The target was the FKBP-type PPIase domain of trigger factor from Leptospira borgpetersenii serovar Hardjo-bovis.

Target sequence: GDIIDMEYTVCEKGQEPKNASNTSNDYHLGHENNLKGFDENLYGLGVGDRKEFSHTFPEDYLQNEVAGKTFEYSVTIKALYVNILP

Starting nanobody, numbered sequentially along the chain: QVQLQESGGGLVQAGGSLRLSCAASGRTFIINTMGWFRKAPGKEREFVAAINYGAGRIYYADSVKGRFAFSRDNAKNTVYLQMNSLKPEDTAVYYCVASTSMGYVSYPPERWNYWGQGTQVTVSS

Here is the predicted structure of the unmutated complex.
């Protein structure tokens, strides 16, 4: 899959956004380590596109404050790199 | 901000064991990866081990594979590094690290957002 640089904000569903932007560079779309169901929200976006969506974390997620909760994401695509590898 | 506090370092004889702990605290970005780096005198920071929170997959540097074991206590928001069969070349300051960058584990130290203050491990001959 393609490789992207993105910025995102995230807050727990039902809470007001208070977090600064996070950067996720060199993100490999479709990679087996990615959160299940997350990348479906990112396909088809181009540089400069912004998308808002929800993601529900699994109950066994290793960060207790996050496990089992639904978060609201706002993602902006900063760069897109075509992965041409065989 | 995520704050990371290491503990469990110390002096140990070659062949011995130590268990490092790292507690994560603070109001929060979502943590996507946690791990350990080490810095020995005269050497660059070296990746040791990490866990990717998405897949739960654990990664080790070749130099420690089979001797070190990464684990986590979910109830305490704490990760551990069990270090067995320690060698003098394992002597270093060990840093707990965390990343809010999503995706797979990255080995370059500049790709990690959060660093603890370090705990000294000294392995004597």
């Amino acid at each position: 899959g393609d490789i992207i640089d993105m910025e995102y904000t995230v807050c727990e569903k039902g809470q007001e956004p208070k977090n600064a932007s996070n950067t996720s560079n060199d993100y490999h779309l479709g990679h087996e380590n990615n959160l299940k169901g997350f990348d479906e929200n990112l396909y088809g976006l181009g540089v400069g596109d912004r998308k808002e969506f929800s993601h529900t974390f699994p109950e066994d997620y290793l960060q207790n404050e996050v496990a089992g909760k639904t978060f609201e994401y706002s993602v902006t695509i900063k760069a897109l790199y075509v992965n041409i590898l065989p | 901000q995520v704050q990371l506090q290491e503990s469990g370092g110390g002096l140990v004889q070659a062949g011995g064991s130590l268990r490092l702990s790292c507690a994560a605290s603070g109001r929060t970005f979502i943590i996507n990866t946690m791990g350990w780096f080490r810095k020995a005198p005269g050497k660059e920071r070296e990746f040791v081990a990490a866990i990717n929170y998405g897949a739960g997959r654990i990664y080790y540097a070749d130099s420690v594979k089979g001797r070190f074991a990464f684990s986590r206590d979910n109830a305490k928001n704490t990760v551990y590094l069990q270090m067995n069969s320690l060698k003098p070349e394992d002597t270093a300051v060990y840093y707990c690290v965390a990343s809010t960058s999503m995706g797979y584990v990255s080995y370059p130290p500049e790709r990690w957002n959060y660093w603890g203050q370090g705990t000294q491990v000294t392995v004597s001959s």

All structures and effects came from computational prediction and scoring of the interface, and none was confirmed by experiment.

The first mutant, F29R+A55H, ranked far lower than the starting nanobody, which remained the baseline. In CDR1, F29 had made a backbone hydrogen bond to target Q63, while A55 in CDR2 lay against target N33. The mutant could not be placed reliably on the target, and the loss could not be assigned to either replacement.

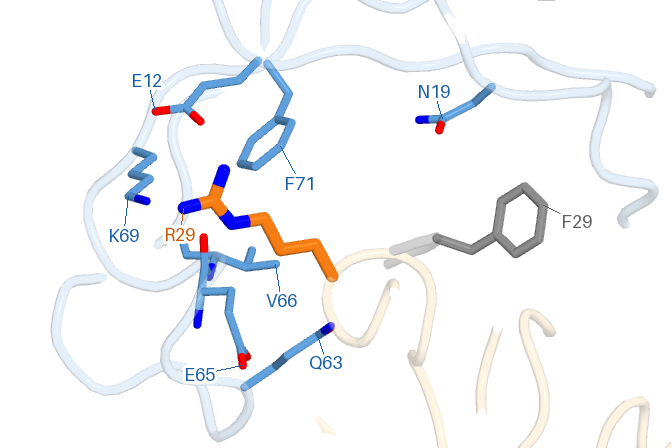
F29R laid onto the earlier pose, with the old side chain gray, the new one orange and target residues, including Q63, E65 and F71, blue. Dashes in these pictures mark polar contacts in a single prediction; the description keeps to bonds found in a majority of the models.

I31L+N32D, in CDR1, was inferior by the score. I31 had rested against target Q63 and formed backbone hydrogen bonds to Y61 and Q63, whereas N32 only grazed target Y8 and Y61. The modelled complex was too uncertain to show whether the altered branching or the added negative charge was responsible.

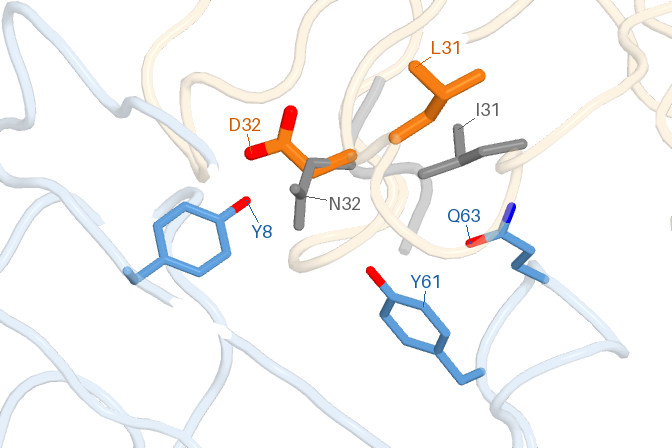
I31L+N32D beside target Y8, Y61 and Q63.

Y104R was predicted to be tolerated, with essentially no change in rank. The CDR3 tyrosine had hydrogen-bonded to target D26 and H28 and leaned on H28 and H31. Arginine preserved the packing on the histidines and formed a salt bridge with D26, apparently an even exchange of polar interactions. The baseline stayed as it was.

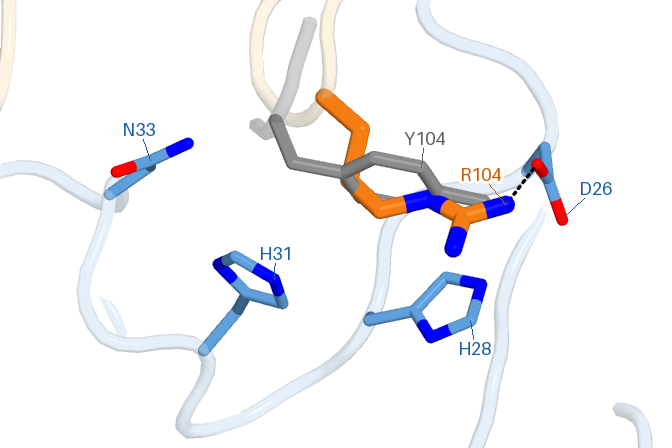
Y104R with target D26, H28, H31 and N33.

Predicted affinity was much lower for I31H+M102R. I31 had contacted target Y61 and Q63, and M102 in CDR3 had occupied a hydrophobic pocket lined by target M6, Y8, Y27 and F38. Burying a charge there would probably be costly, but no dependable pose emerged, and a contribution from H31 could not be excluded.

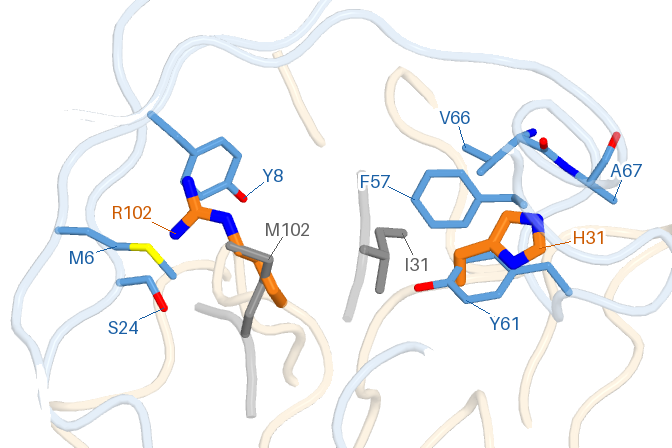
I31H+M102R superimposed on the earlier pose, near target M6, Y8, F57 and Y61.

F29W+R57T ranked about level with the baseline and was not retained. W29 packed against target F71 in place of the backbone bond to Q63, and position 57 in CDR2 traded a salt bridge with target E32 for a hydrogen bond to N33. Binder T28, A55 and T100 gained hydrogen bonds, while I30 left target V10, F57 and V66. These gains and losses may have cancelled.

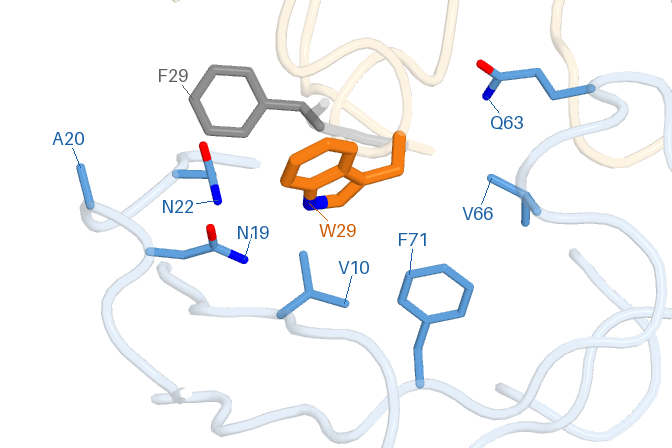
F29W among target V10, Q63, V66 and F71.

G54P was superior by the score and became the baseline. The CDR2 glycine had made only marginal contact with target N33, L35 and Y61, whereas the proline ring sat against L35. Added nonpolar contact, perhaps together with a stiffer loop, appeared to outweigh the loss of packing between binder Y104 and target H31.

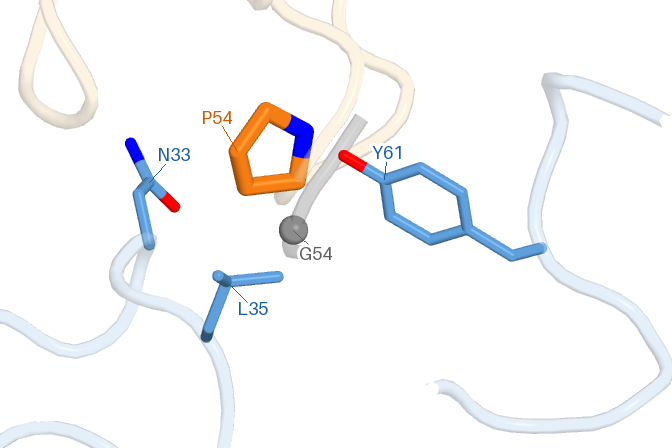
G54P next to target N33, L35 and Y61.

F29R+M102Y was predicted to be severely damaging. In the new baseline, F29 lay against target V10, E65 and F71, and M102 still filled its pocket. Arginine may have suited the largely nonpolar V10 and F71 patch poorly, and tyrosine may have been too bulky for the pocket. Neither explanation could be checked, because the mutant had no credible placement.

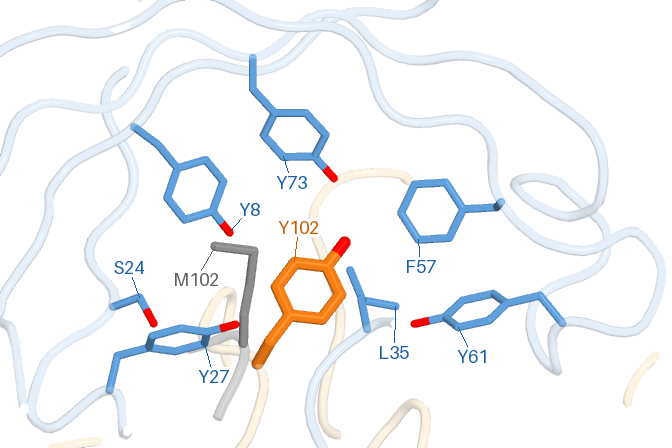
M102Y overlaid on the earlier pose, with target Y8, S24, Y27 and L35.

The single replacement T100N ranked far lower. T100 in CDR3 had packed against target N22 and hydrogen-bonded to the backbone of T23. Asparagine kept the N22 packing and a backbone bond to target Y8, but bonded to N22 instead of T23. The size of the loss suggested that the T23 bond, or the branched shape of threonine, helped to position the loop.

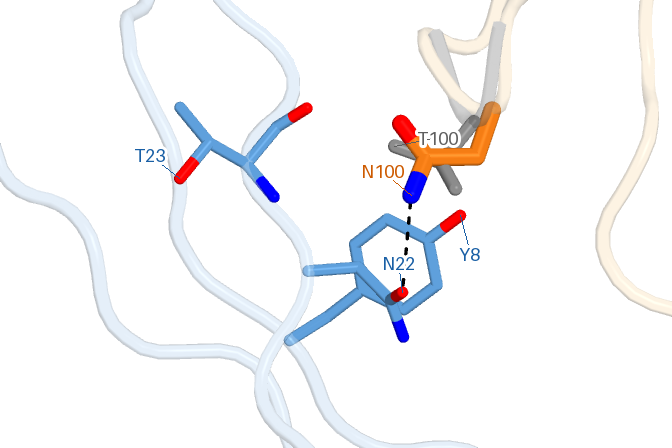
T100N with target Y8, N22 and T23.

I30F lowered predicted affinity. In this baseline, the CDR1 isoleucine only brushed target Y8, V10 and N22, and phenylalanine made fuller contact with N22. The contacts did not explain the decline, although a large nonpolar ring may gain little from lying against a polar amide.

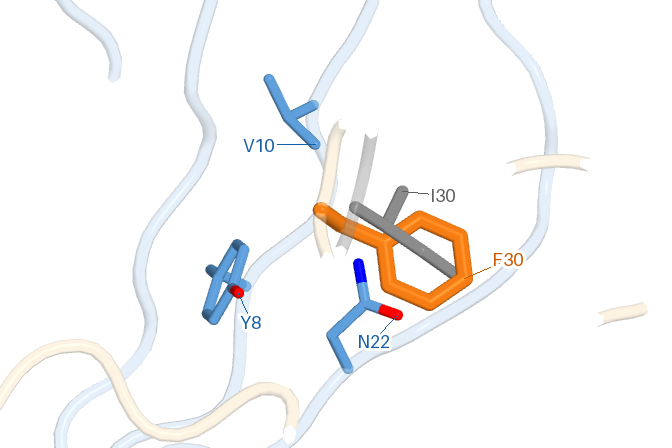
I30F near target Y8, V10 and N22.

G56R+Y104R ranked higher, and both replacements were carried forward. G56 in CDR2 had scarcely reached target L62, but arginine extended along D60 and L62 and formed a salt bridge with D60, while framework R72 of the binder lost its L62 packing. At position 104, packing on target H28 persisted and that on D26 was lost. Because Y104R alone had been neutral in the starting design, G56R was the likelier source of the gain.

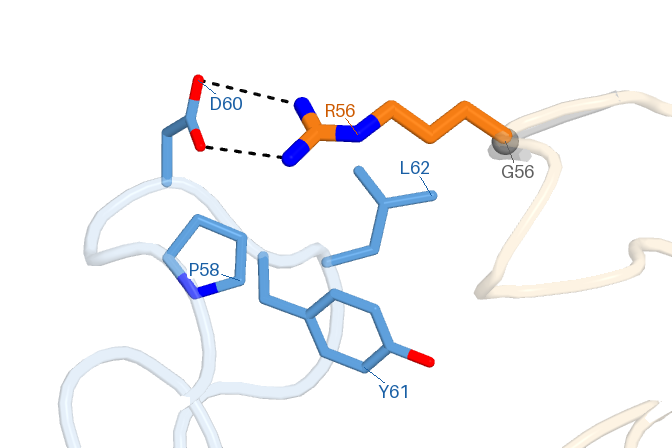
G56R alongside target P58, D60, Y61 and L62.

F29Y was predicted to be advantageous and entered the baseline. Both rings lay against target V10 and F71, so the contacts offered no clear reason for the improvement. Tyrosine retains the aromatic surface of phenylalanine, and its hydroxyl may have been better suited to a partly exposed edge of the patch.

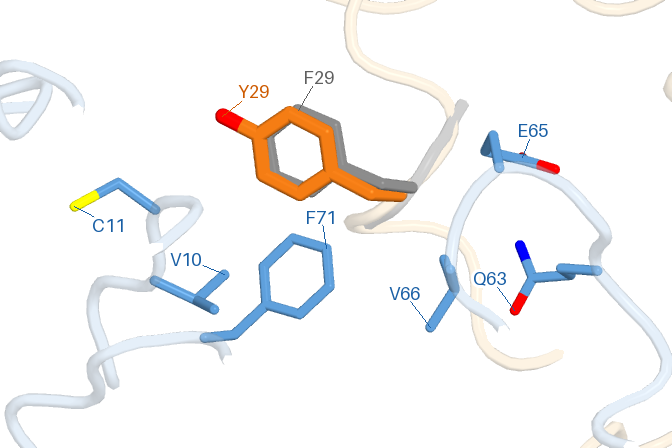
F29Y with target V10, E65, V66 and F71.

R27I was inferior to the baseline by the score. R27 in CDR1 had hydrogen-bonded to the backbone of target V10 and lain against K18 despite their like charges; isoleucine merely skimmed target Q63. Neighboring contacts also shifted. Binder T28 lost its bonds to target Q63 and E65, Y29 exchanged V10 packing for a backbone bond to Q63, and I30 met target V10 and F57. The arginine may therefore have anchored the loop.

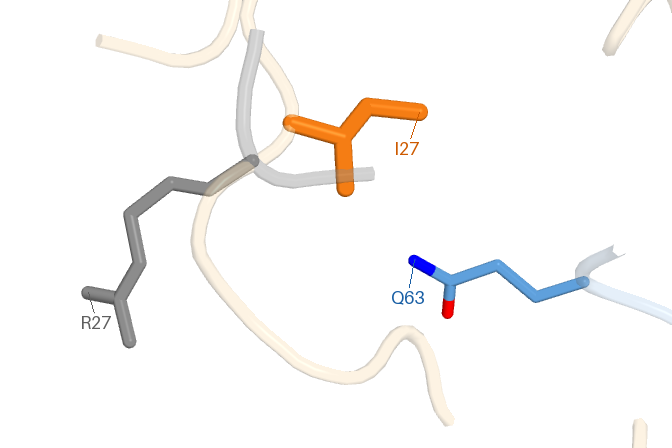
R27I near target Q63, with the old binder laid onto the new pose.

With Y29G, predicted affinity was far lower. Removing the ring abolished packing against target V10 and F71, leaving a backbone hydrogen bond to E65. In CDR3, T100 also lost its bond to target T23, and M102 its packing on target S24. The aromatic residue thus appeared to help seat the nanobody beyond its immediate surroundings.

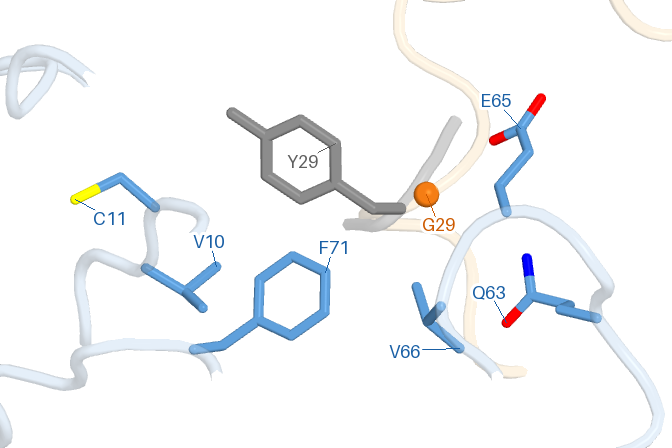
Y29G with target V10, Q63, E65 and F71.

The conservative replacement R56K left the ranking essentially unchanged, and arginine was kept. Lysine maintained the salt bridge with target D60 and the contact with L62, but neither packed on D60 nor bonded to its backbone. Binder M102 also lost its packing on target S24. A positive charge on a long aliphatic stem seemed to be the main requirement at position 56.

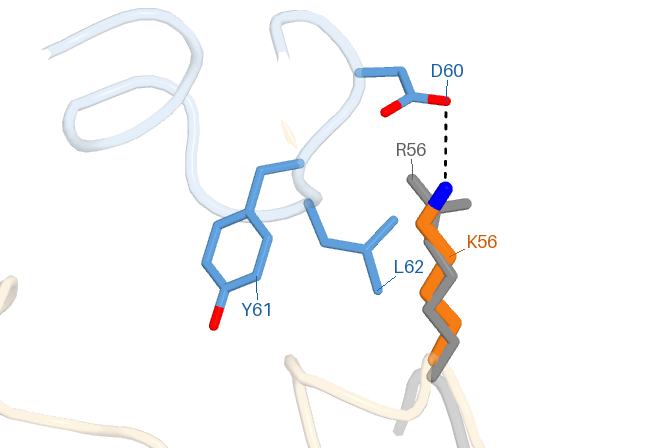
R56K beside target D60, Y61 and L62.

A55N+M102T was markedly inferior by the score. N55 hydrogen-bonded to target N33, where alanine had packed. M102 had contacted target Y8, S24, Y27 and F38, but threonine lay outside that pocket, at N33 and N34. Binder I51 and N52 gained contacts, while R27 and N32 lost their hydrogen bonds to target V10 and Y8, respectively. The vacated pocket was a plausible cause, although the two replacements were not separated.

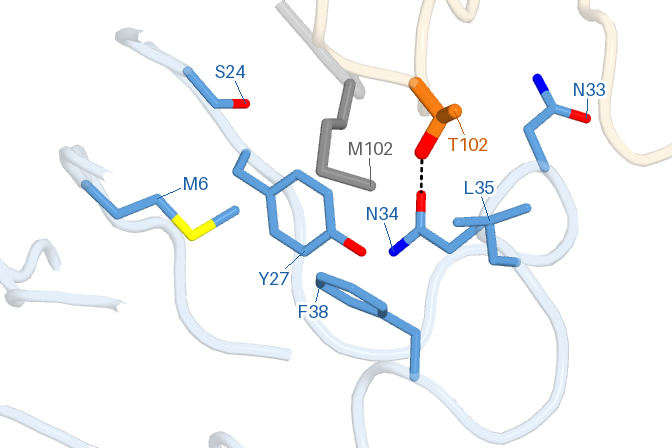
M102T with target Y27, N33, N34 and F38.

Predicted affinity was higher for S101N+M102L, which became the baseline. S101 in CDR3 had shared a main-chain hydrogen bond with target T23; asparagine instead rested on S24 and bonded to the backbone of N25. Leucine preserved the pocket contacts of methionine and added target M6, which methionine had not packed against in the preceding baseline. Either the new polar contact or a closer hydrophobic fit could have produced the gain.

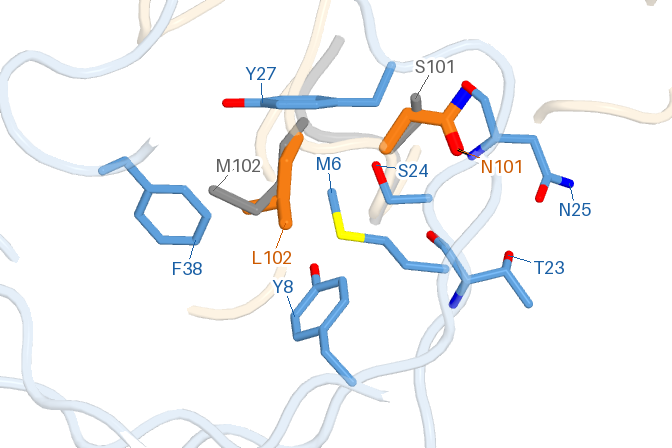
S101N+M102L among target M6, Y8, S24, N25, Y27 and F38.

G103D ranked lower and was not retained. The CDR3 glycine had lightly touched target S24, Y27 and N34, whereas aspartate packed against Y27 and hydrogen-bonded to H28 and its backbone. Binder R111 gained a salt bridge with target D26. However, binder L102 lost contact with target M6, and binder N77 and N113 lost their bonds to target E65 and T23. Accommodating the side chain may have displaced other parts of the interface.

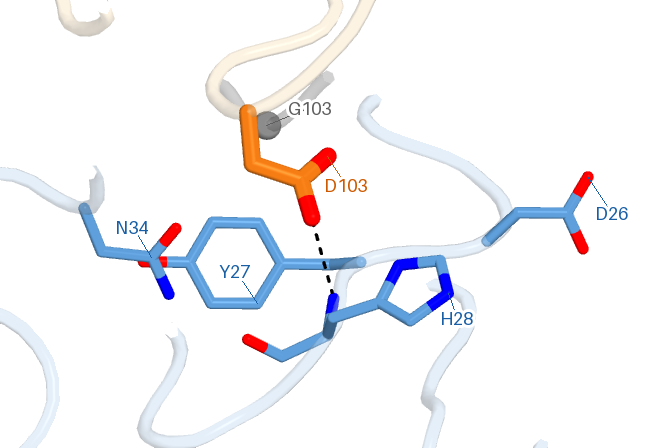
G103D near target D26, Y27, H28 and N34.

The best design was F29Y+G54P+G56R+S101N+M102L+Y104R. It ranked far higher than the starting nanobody, and its interface was predicted with confidence.

Final sequence: QVQLQESGGGLVQAGGSLRLSCAASGRTYIINTMGWFRKAPGKEREFVAAINYPARRIYYADSVKGRFAFSRDNAKNTVYLQMNSLKPEDTAVYYCVASTNLGRVSYPPERWNYWGQGTQVTVSS

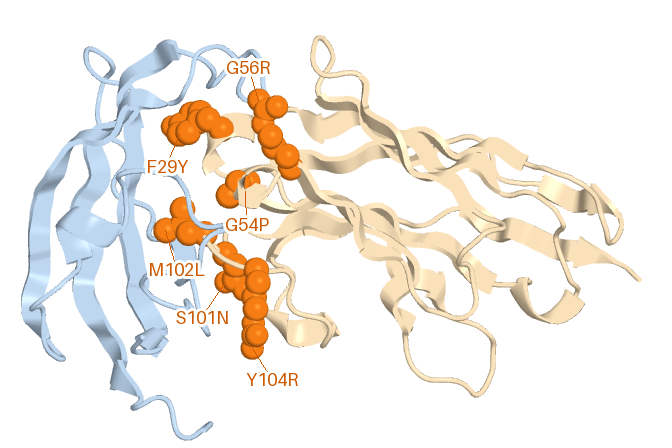
The whole final complex, with the target pale blue, the binder pale orange and the side chains that differ from the start as orange spheres.

Overall, the predictions favored a binder that covered two nonpolar sites on the target. Binder position 29 called for an aromatic ring against target V10 and F71, preferably tyrosine. Position 102 was best served by leucine or methionine in the pocket formed by target M6, Y8, Y27 and F38, although every replacement there was paired with another. In CDR2, the predictions favored proline at 54 against target L35 and a long cation, arginine or lysine, at 56 beside target D60 and L62. Polar support came from binder R27, T100 and N101, which bonded to the target backbone at V10, T23 and N25, while position 104 accepted tyrosine or arginine near target D26 and H28.

The predictions argued against removing the ring at binder position 29, and against R27I, I30F, T100N and G103D, even where these added local contacts. Charged, bulky aromatic or small polar residues at 102, and arginine at 29, also appeared best avoided, though that evidence came only from double mutants.